The target here is an RNA-binding protein from Nanoarchaeota, possibly one domain of a longer chain. The binder is a 70-residue minibinder, and both chains are numbered sequentially.

Target sequence: MYTYEFDIGDIKVSELENLLKERNIKYNRNKNKIIVYCEDFYFLYKFDKFVKGLKAGFDIKKLSNILDNDWDILEIDLKQVFEKKMNHIVRIKGRIIGEEGKVLEELRKRTNADIIIKDKYIYILGDNISLQSAYEGIKRIIKGEKHNTVFNYLDKYIKDLMNKDKEFARYIK
Starting design: MIFFPGFQKIFKIYSEKFNNIGNESAFDFFISLAEKYKKKFFKEDFDEDEVEKFLEELKEELNELIEKLK

The predicted pose of the binder on its target:
Amino acid sequence: MYTYEFDIGDIKVSELENLLKERNIKYNRNKNKIIVYCEDFYFLYKFDKFVKGLKAGFDIKKLSNILDNDWDILEIDLKQVFEKKMNHIVRIKGRIIGEEGKVLEELRKRTNADIIIKDKYIYILGDNISLQSAYEGIKRIIKGEKHNTVFNYLDKYIKDLMNKDKEFARYIK
Amino acid sequence: MIFFPGFQKIFKIYSEKFNNIGNESAFDFFISLAEKYKKKFFKEDFDEDEVEKFLEELKEELNELIEKLK
């Protein structure tokens, strides 16, 4: 039997405990920590991603797709991955968010990914196609491509991913 | 990249192999390896031949980890 322990921090603990109880997941709570007990290693692998998503601030209902539908979470460290200084990070975040959040909302709509930008991190939640397309869009915006150019490219990129995913599904049958 | 579902499938298959090992460090090593390869997958621009070799390298490291933890 494996144990998985994590600090509660800012997690909405009542919602989390309700989910654990509804799913018959064995756990103990010590004041600042939760310990989950499970014999299924694959579940714990997915649960680790689910906890990361909770700490990133994603809605617990959306995060349930990590457990149920093979969704995943991607963490991008803007300082580490792109070697950007802190003042450049603020400017880059501004370009990704856009005026009144319109660029970020367009990214979410086109990719069907949920996206949180927090400090020096970008968190992306979604299925395979959503993760790849959102990452590609963000990467291009960081490189300085104009927003319209990025979105036009994403439309083609997403179509290509969908066609390849459809071909892959036929291949494995 | 079309092979991301294949990447997830490998981790699913290999995680089932870990269920009976009972080594308390197994989970930390498995997660570390999974994150290493996920970062590589998203960072690098692979063609189809390179993706196949990438997946074989992942399998080799997973098999080595299983043998080490037995």

The starting design lays two helices against the target. In the first, Phe11, Lys12, Ser15 and Phe18 lie over the target's Phe41, Tyr42 and Tyr45, and Asn19 hydrogen-bonds the backbone of Phe41. In the second, Phe27, Phe30 and Ile31 cover the other side of that aromatic patch, while Phe42 settles among the target's Leu74, Leu131, Gln132 and Tyr135. Near the N-terminus, Phe4 and Pro5 sit by the target's Asn128. A third helix completes the fold. The gains, losses and ties reported below are all computational estimates, as are the structures; none of them is a measurement.

The first variant carries methionine 1 to threonine and phenylalanine 41 to tyrosine. Met1 offers a backbone hydrogen bond to the target's Gln132, and Phe41 only grazes that same residue. The pair is predicted to be tolerated, with no real change in rank, so the start remains the current lead. Thr1 is left with light contact to the target's Gln132, Tyr157 and Leu161, whereas Tyr41 now hydrogen-bonds Gln132. The new polar contact may offset the lost one.

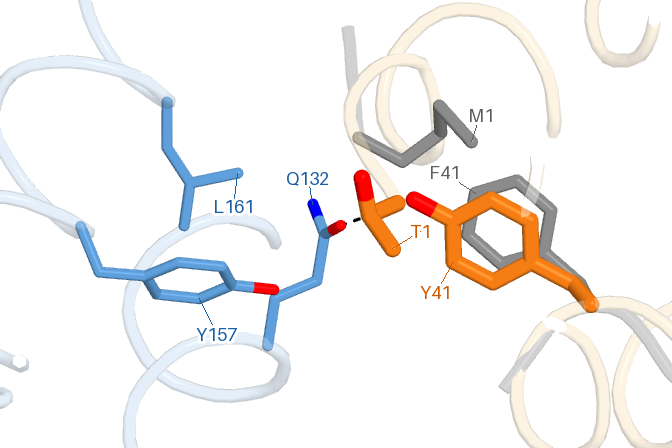
Methionine 1 to threonine and phenylalanine 41 to tyrosine, with the old side chains in gray, the new ones in orange and the target's Gln132, Tyr157 and Leu161 in blue. The close-ups each come from a single predicted structure, whose polar contacts are dashed; only those that persist from model to model count as bonds in the text.

Next come glutamine 8 to methionine and phenylalanine 42 to glutamate. Gln8 lies loosely near the target's Asp70 and Asp72; Phe42 is buried against Leu74, Leu131, Gln132 and Tyr135. This variant ranks far worse than the current lead, and the model no longer places the binder reliably, so new contacts cannot be read. A likely contributor is the negative charge of Glu42 in a largely greasy pocket, though the two mutations are not separated.

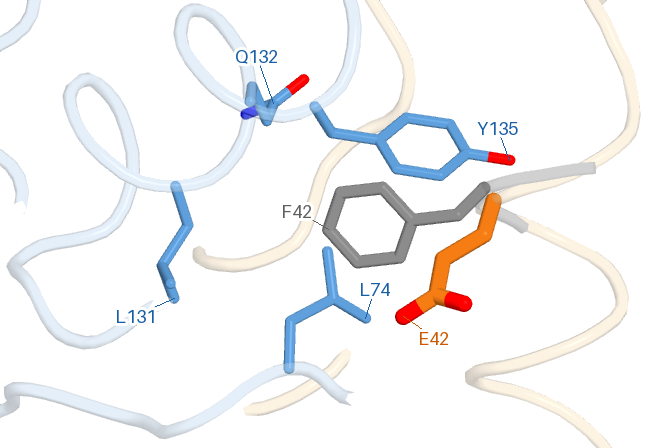
Phenylalanine 42 to glutamate, beside the target's Leu74, Leu131, Gln132 and Tyr135.

Two changes in the first helix follow: lysine 12 to isoleucine and asparagine 19 to proline. Lys12 lies along the target's Tyr42, and the side chain of Asn19 hydrogen-bonds the backbone of Phe41. Together they are predicted to be strongly damaging, and again no trustworthy placement emerges. Proline is a poor fit within a helix and cannot replace asparagine's side-chain hydrogen bond, which probably matters here; the share owed to Ile12 is unknown.

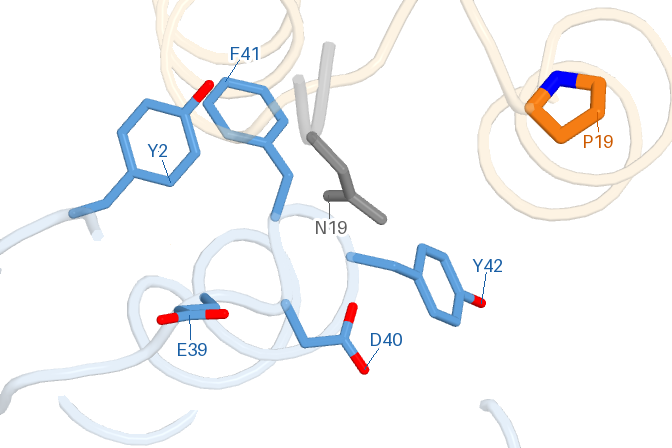
Asparagine 19 to proline, laid onto the earlier design's pose, with the target's Tyr2, Glu39, Asp40, Phe41 and Tyr42.

Isoleucine 2 to leucine is then paired with alanine 34 to proline. Ile2, in the N-terminal loop, rests on the target's Lys164, and Ala34, in the second helix, makes slight contact with Tyr45. The variant scores far below the current lead, without a dependable pose. Since leucine closely resembles isoleucine, the helix-breaking tendency of proline is the likelier problem, but that remains an inference.

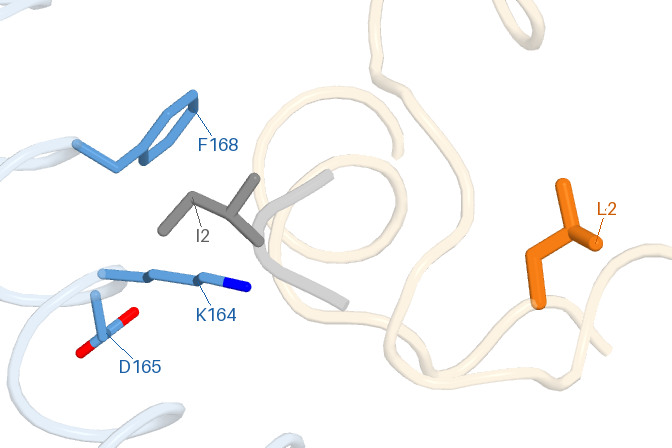
Isoleucine 2 to leucine, laid onto the earlier design's pose, near the target's Lys164, Asp165 and Phe168.

Serine 15 to asparagine arrives with alanine 26 to glycine. Ser15 sits against the target's Phe41 and Tyr42, and Ala26, early in the second helix, just reaches Phe41. The combination is expected to hurt, plainly though not drastically, and its contacts cannot be assigned with confidence. Asparagine brings more polar bulk to an aromatic surface and glycine loosens a helix; either could contribute.

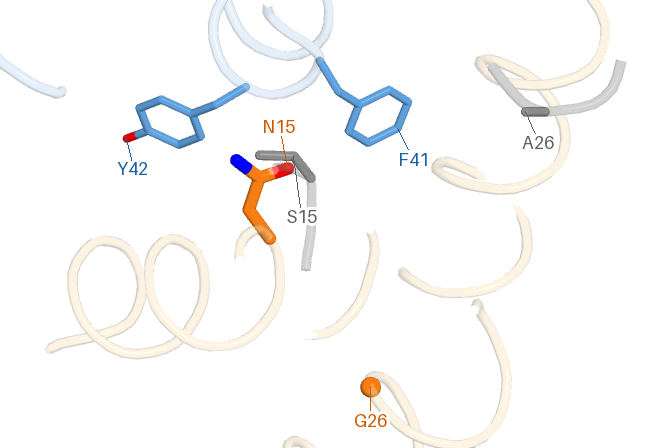
Serine 15 to asparagine and alanine 26 to glycine, facing the target's Phe41 and Tyr42.

The next variant changes two lysines of the second helix: lysine 38 to isoleucine and lysine 43 to glutamate. Lys38 forms a salt bridge with the target's Asp72 and hydrogen-bonds the backbone of Ile73, but it also lies close to the like-charged Lys49. Lys43 has only marginal contact with Tyr135. The pair ranks better than the start and becomes the current lead. Ile38 now lightly touches Tyr45, Lys49 and Leu74, and Glu43 lies near Val81 and Tyr135. Relief from the repulsion at Lys49 may outweigh the lost salt bridge, although the contribution of Glu43 is not isolated.

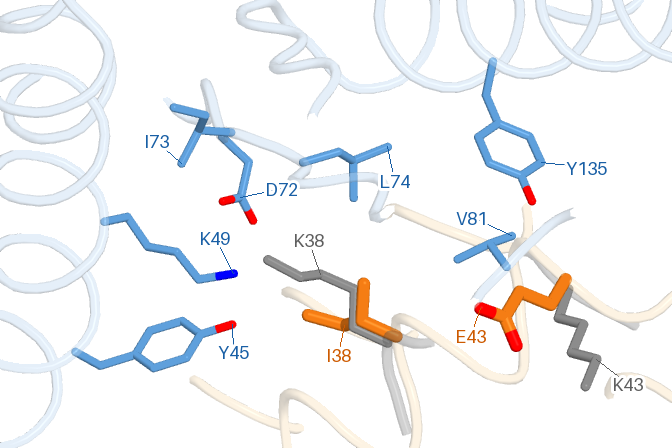
Lysine 38 to isoleucine and lysine 43 to glutamate, with the target's Tyr45, Lys49, Asp72, Ile73, Leu74, Val81 and Tyr135.

On that background, glycine 6 becomes threonine and phenylalanine 27 becomes histidine. Gly6 merely skims the target's Phe168, while Phe27 spans Tyr4, Phe41, Leu44 and Tyr45. This variant scores below the current lead by a clear margin. Thr6 changes little in contact, but His27 keeps only Phe41, and the backbone hydrogen bond from Phe18 to the target's Tyr2 disappears. The more polar histidine probably suits this greasy site less well.

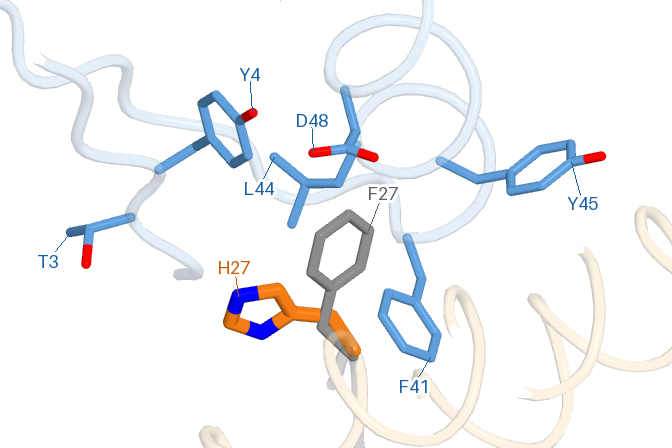
Phenylalanine 27 to histidine, among the target's Thr3, Tyr4, Phe41, Leu44, Tyr45 and Asp48.

Three mutations now come together: isoleucine 38 to proline, phenylalanine 42 to tryptophan and glutamate 48 to aspartate. Ile38 has its light contacts with Tyr45, Lys49 and Leu74, Phe42 fills its pocket, and Glu48, in the third helix, forms a salt bridge with the target's Lys164. The set is predicted to be severely damaging, and the binding pose becomes unreliable. Proline in the middle of the second helix is a plausible cause, but the larger Trp42 and shorter Asp48 cannot be cleared.

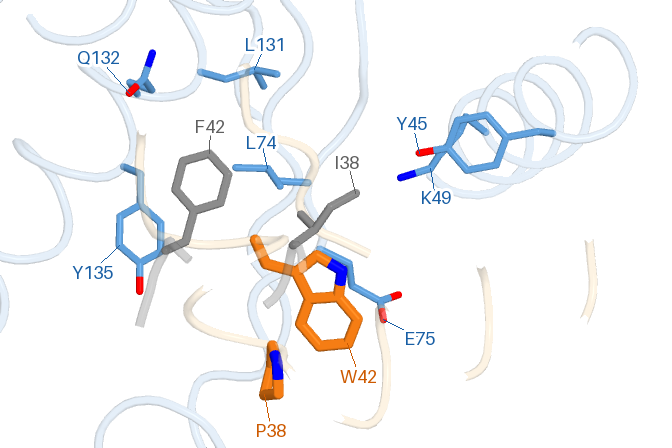
Phenylalanine 42 to tryptophan and isoleucine 38 to proline, laid onto the earlier design's pose, with the target's Tyr45, Lys49, Leu74, Glu75, Leu131, Gln132 and Tyr135.

Lysine 9 to aspartate and phenylalanine 11 to methionine are both in the first helix. Lys9 sits at the edge, close to the target's Ile172, and Phe11 rests against Tyr45. The variant ranks level with the current lead, which therefore stands. Asp9 has only faint contact with Phe168 and Ile172, and Met11 still covers Tyr45. A flexible nonpolar side chain seems able to stand in for the aromatic ring there.

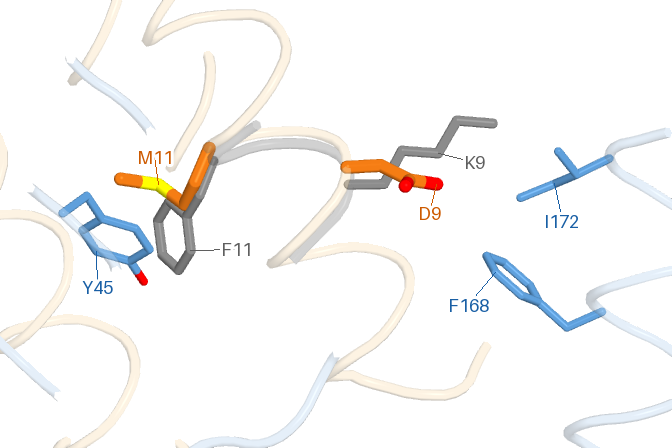
Phenylalanine 11 to methionine and lysine 9 to aspartate, near the target's Tyr45, Phe168 and Ile172.

Proline 5 to glycine is tried with glycine 22 to asparagine. Pro5, near the start of the first helix, lies on the target's Asn128 and Phe168; Gly22, in the loop between the helices, slightly meets Tyr2. The pair is predicted to be advantageous, and both mutations are carried forward. Gly5 touches its neighbors less and Asn22 has no lasting contact, yet the backbones of Phe4 and Ile21 gain hydrogen bonds to Gln132 and Tyr2, and Gln8 gains one to Asp72. Those additions may explain the improvement, though not which mutation brings it.

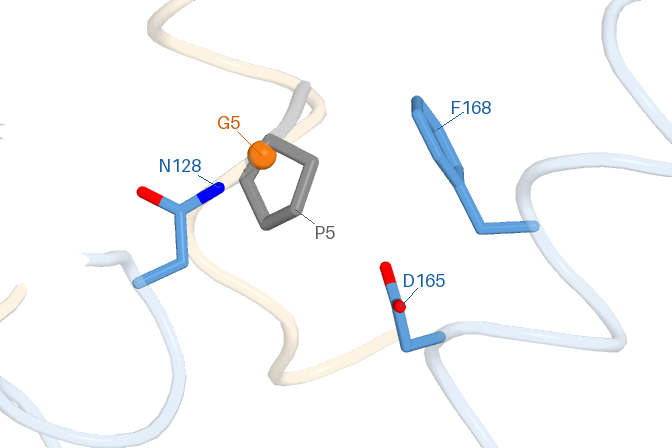
Proline 5 to glycine, beside the target's Asn128, Asp165 and Phe168.

Position 27 returns with phenylalanine 27 to leucine, alongside glutamate 24 to asparagine. Phe27 again covers Tyr4, Phe41, Leu44 and Tyr45, while Glu24 lies in a loop without steady contact. This variant ranks better, and it replaces the current lead. Leu27 holds on to Tyr4, Phe41 and Leu44 but gives up Tyr45; Asn24 still touches nothing consistently. Leucine keeps the site greasy, which may be what counts, although the contacts alone do not account for a gain.

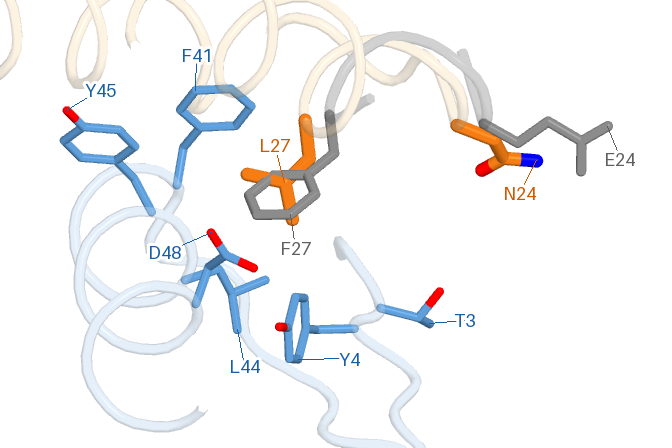
Phenylalanine 27 to leucine and glutamate 24 to asparagine, with the target's Thr3, Tyr4, Phe41, Leu44, Tyr45 and Asp48.

Serine 15 to phenylalanine and phenylalanine 30 to leucine then alter both helices. Ser15 lies on Phe41 and Tyr42, and Phe30 on Phe41 and Tyr45. The variant falls far below the current lead in predicted rank. Phe15 reaches Phe41, Tyr42 and Tyr45, whereas Leu30 keeps only Phe41. More contact at position 15 is evidently no guarantee of a better score; its added bulk may fit poorly, or the ring lost at position 30 may matter.

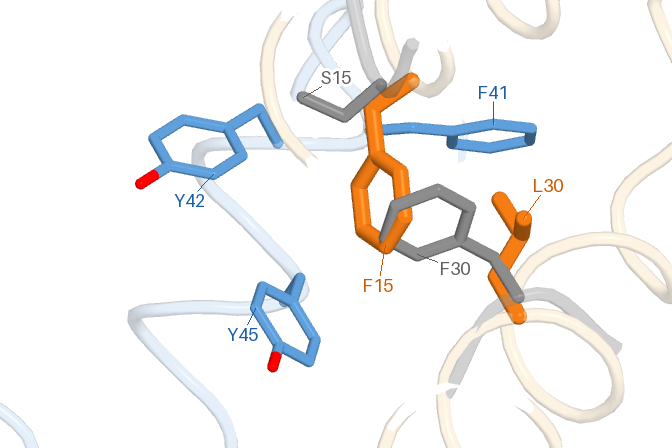
Serine 15 to phenylalanine and phenylalanine 30 to leucine, around the target's Phe41, Tyr42 and Tyr45.

Asparagine 19 to aspartate is joined by aspartate 45 to glycine. Asn19 makes its hydrogen bond to the backbone of Phe41, and Asp45, in the loop before the third helix, forms a salt bridge with the target's Lys139. The pair is expected to hurt badly. The binder shifts to a different pose in which neither new residue has a steady partner. Glycine cannot replace the charge of Asp45, a reasonable partial explanation, but the effect of Asp19 is not separated.

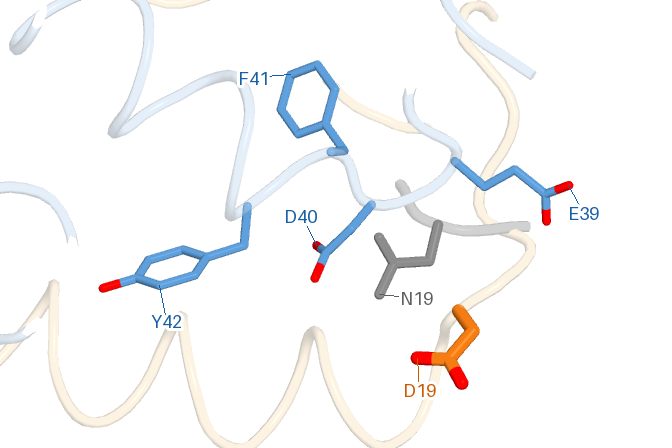
Asparagine 19 to aspartate, near the target's Glu39, Asp40, Phe41 and Tyr42.

The next variant combines phenylalanine 11 to isoleucine, serine 15 to alanine and lysine 70 to glutamine. Phe11 sits on Tyr45, Ser15 on Phe41 and Tyr42, and Lys70, at the C-terminus, has no steady contact. This set scores above the current lead and takes its place. Ile11 and Ala15 keep the same partners as their predecessors, and Gln70 remains free. Small, nonpolar Ala15 plausibly suits the aromatic surface better than serine, but the three effects are not resolved.

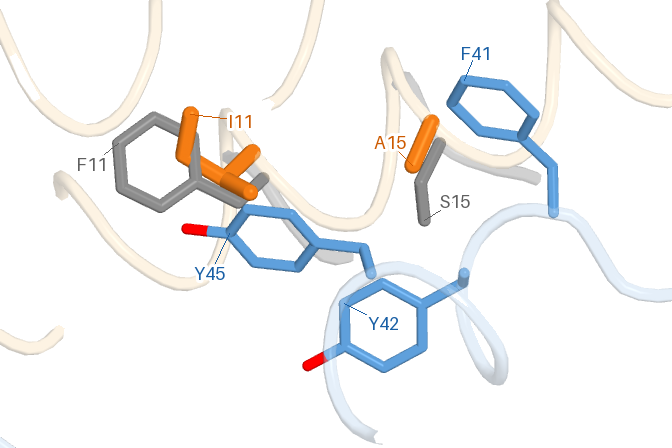
Serine 15 to alanine and phenylalanine 11 to isoleucine, against the target's Phe41, Tyr42 and Tyr45.

Glycine 5 to tyrosine, phenylalanine 18 to valine and isoleucine 38 to valine form another triple. Gly5 is lightly placed by Asn128 and Phe168; Phe18 covers Phe41 and its backbone hydrogen-bonds Tyr2; Ile38 touches Tyr45, Lys49 and Leu74. The variant ranks far worse. Tyr5 now grazes Asn128 and Asp165, Val18 preserves both of its contacts, and Val38 keeps only Leu74. Met1 also loses Tyr157, Asp160 and Leu161. Bulky Tyr5 may disturb the nearby N-terminus, though this remains a guess.

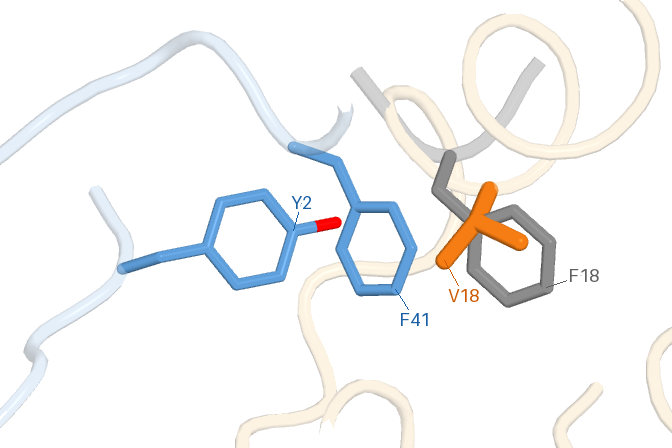
Phenylalanine 18 to valine, with the target's Tyr2 and Phe41.

Phenylalanine 4 to tyrosine, asparagine 19 to aspartate and glutamate 35 to aspartate follow. Phe4 rests on Asn128 and Gln132, with a backbone hydrogen bond to the latter; Asn19 hydrogen-bonds the backbone of Phe41; Glu35 forms salt bridges with the target's Lys49 and Lys52. The trio is predicted to be tolerated, neither better nor worse, and the current lead stays. Tyr4 adds a hydrogen bond to Asp72, Asp19 keeps its bond despite the like-charged Asp40 nearby, and Asp35 retains only Lys52. These gains and losses may roughly cancel.

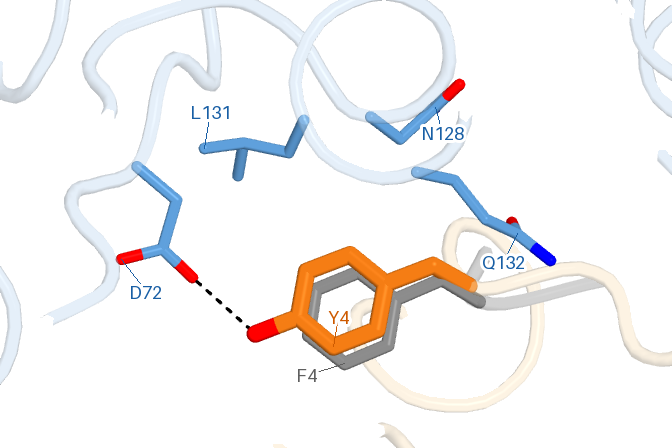
Phenylalanine 4 to tyrosine, among the target's Asp72, Asn128, Leu131 and Gln132.

Last come isoleucine 11 to threonine and alanine 15 to arginine. Ile11 lies against Tyr45, and Ala15 against Phe41 and Tyr42. The variant scores below the current lead, a plain loss. Thr11 has only slight contact with Tyr42, while Arg15 gains a salt bridge with Asp40 but gives up Phe41. The new charge pair does not appear to repay the lost nonpolar contact.

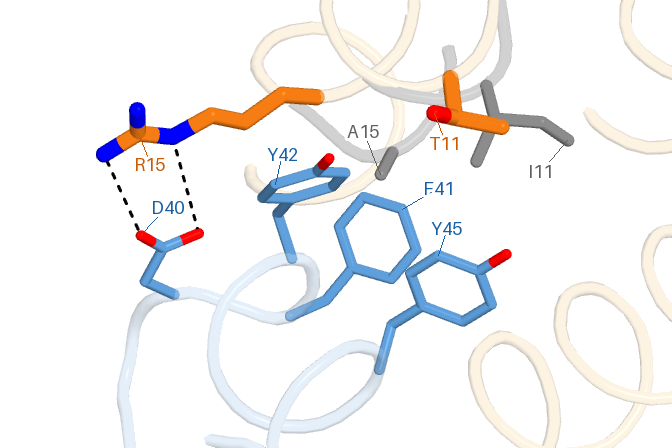
Alanine 15 to arginine and isoleucine 11 to threonine, with the target's Asp40, Phe41, Tyr42 and Tyr45.

The overall best is therefore the variant that brought in Ile11, Ala15 and Gln70, on top of Gly5, Asn22, Asn24, Leu27, Ile38 and Glu43. It is predicted to rank far above the start, with a confidently modelled interface.

Final design: MIFFGGFQKIIKIYAEKFNNINNNSALDFFISLAEKYIKKFFEEDFDEDEVEKFLEELKEELNELIEKLQ

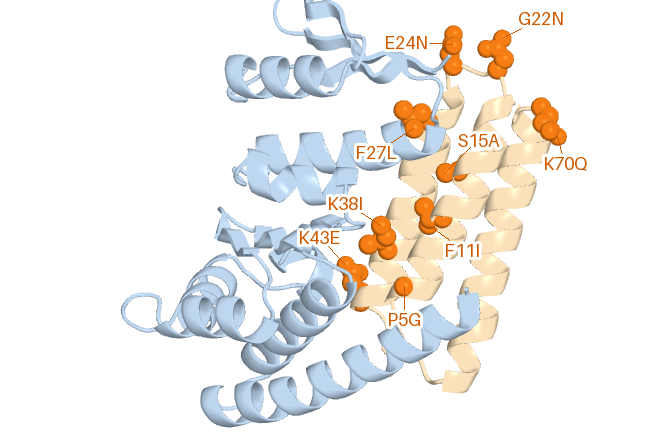
The whole final complex, with the target in pale blue, the binder in pale orange and the side chains that differ from the start as orange spheres.

What this target wants, as far as the predictions go, is a nonpolar face across Phe41, Tyr42 and Tyr45. Position 11 favors a greasy side chain: isoleucine sits in the best design and methionine is tolerated, while threonine appears in a losing pair. Position 15 favors small alanine; asparagine, phenylalanine and arginine all occur in variants that rank worse. Position 27 favors leucine over histidine, and Phe18 and Phe30 are best kept, since their replacements appear only in poor combinations.

Phe42 should stay in its pocket by Leu74, Leu131 and Tyr135, as neither glutamate nor tryptophan comes through, though each had company. At position 38, isoleucine near Lys49 is favored over lysine, with Glu43 sharing the credit. Position 5 does well as glycine. Acidic side chains suit the target's lysines: Glu35 pairs with Lys49 and Lys52, and Asp45 with Lys139. At position 19, asparagine is the safe choice and aspartate can be tolerated.

The clearest warning concerns proline inside the helices: at positions 19, 34 and 38 it features in variants that fall far behind. The predictions also advise against polar or charged groups on the aromatic patch and against judging a mutation by its number of contacts. Because most mutations were tested together, these remain leanings rather than proven rules.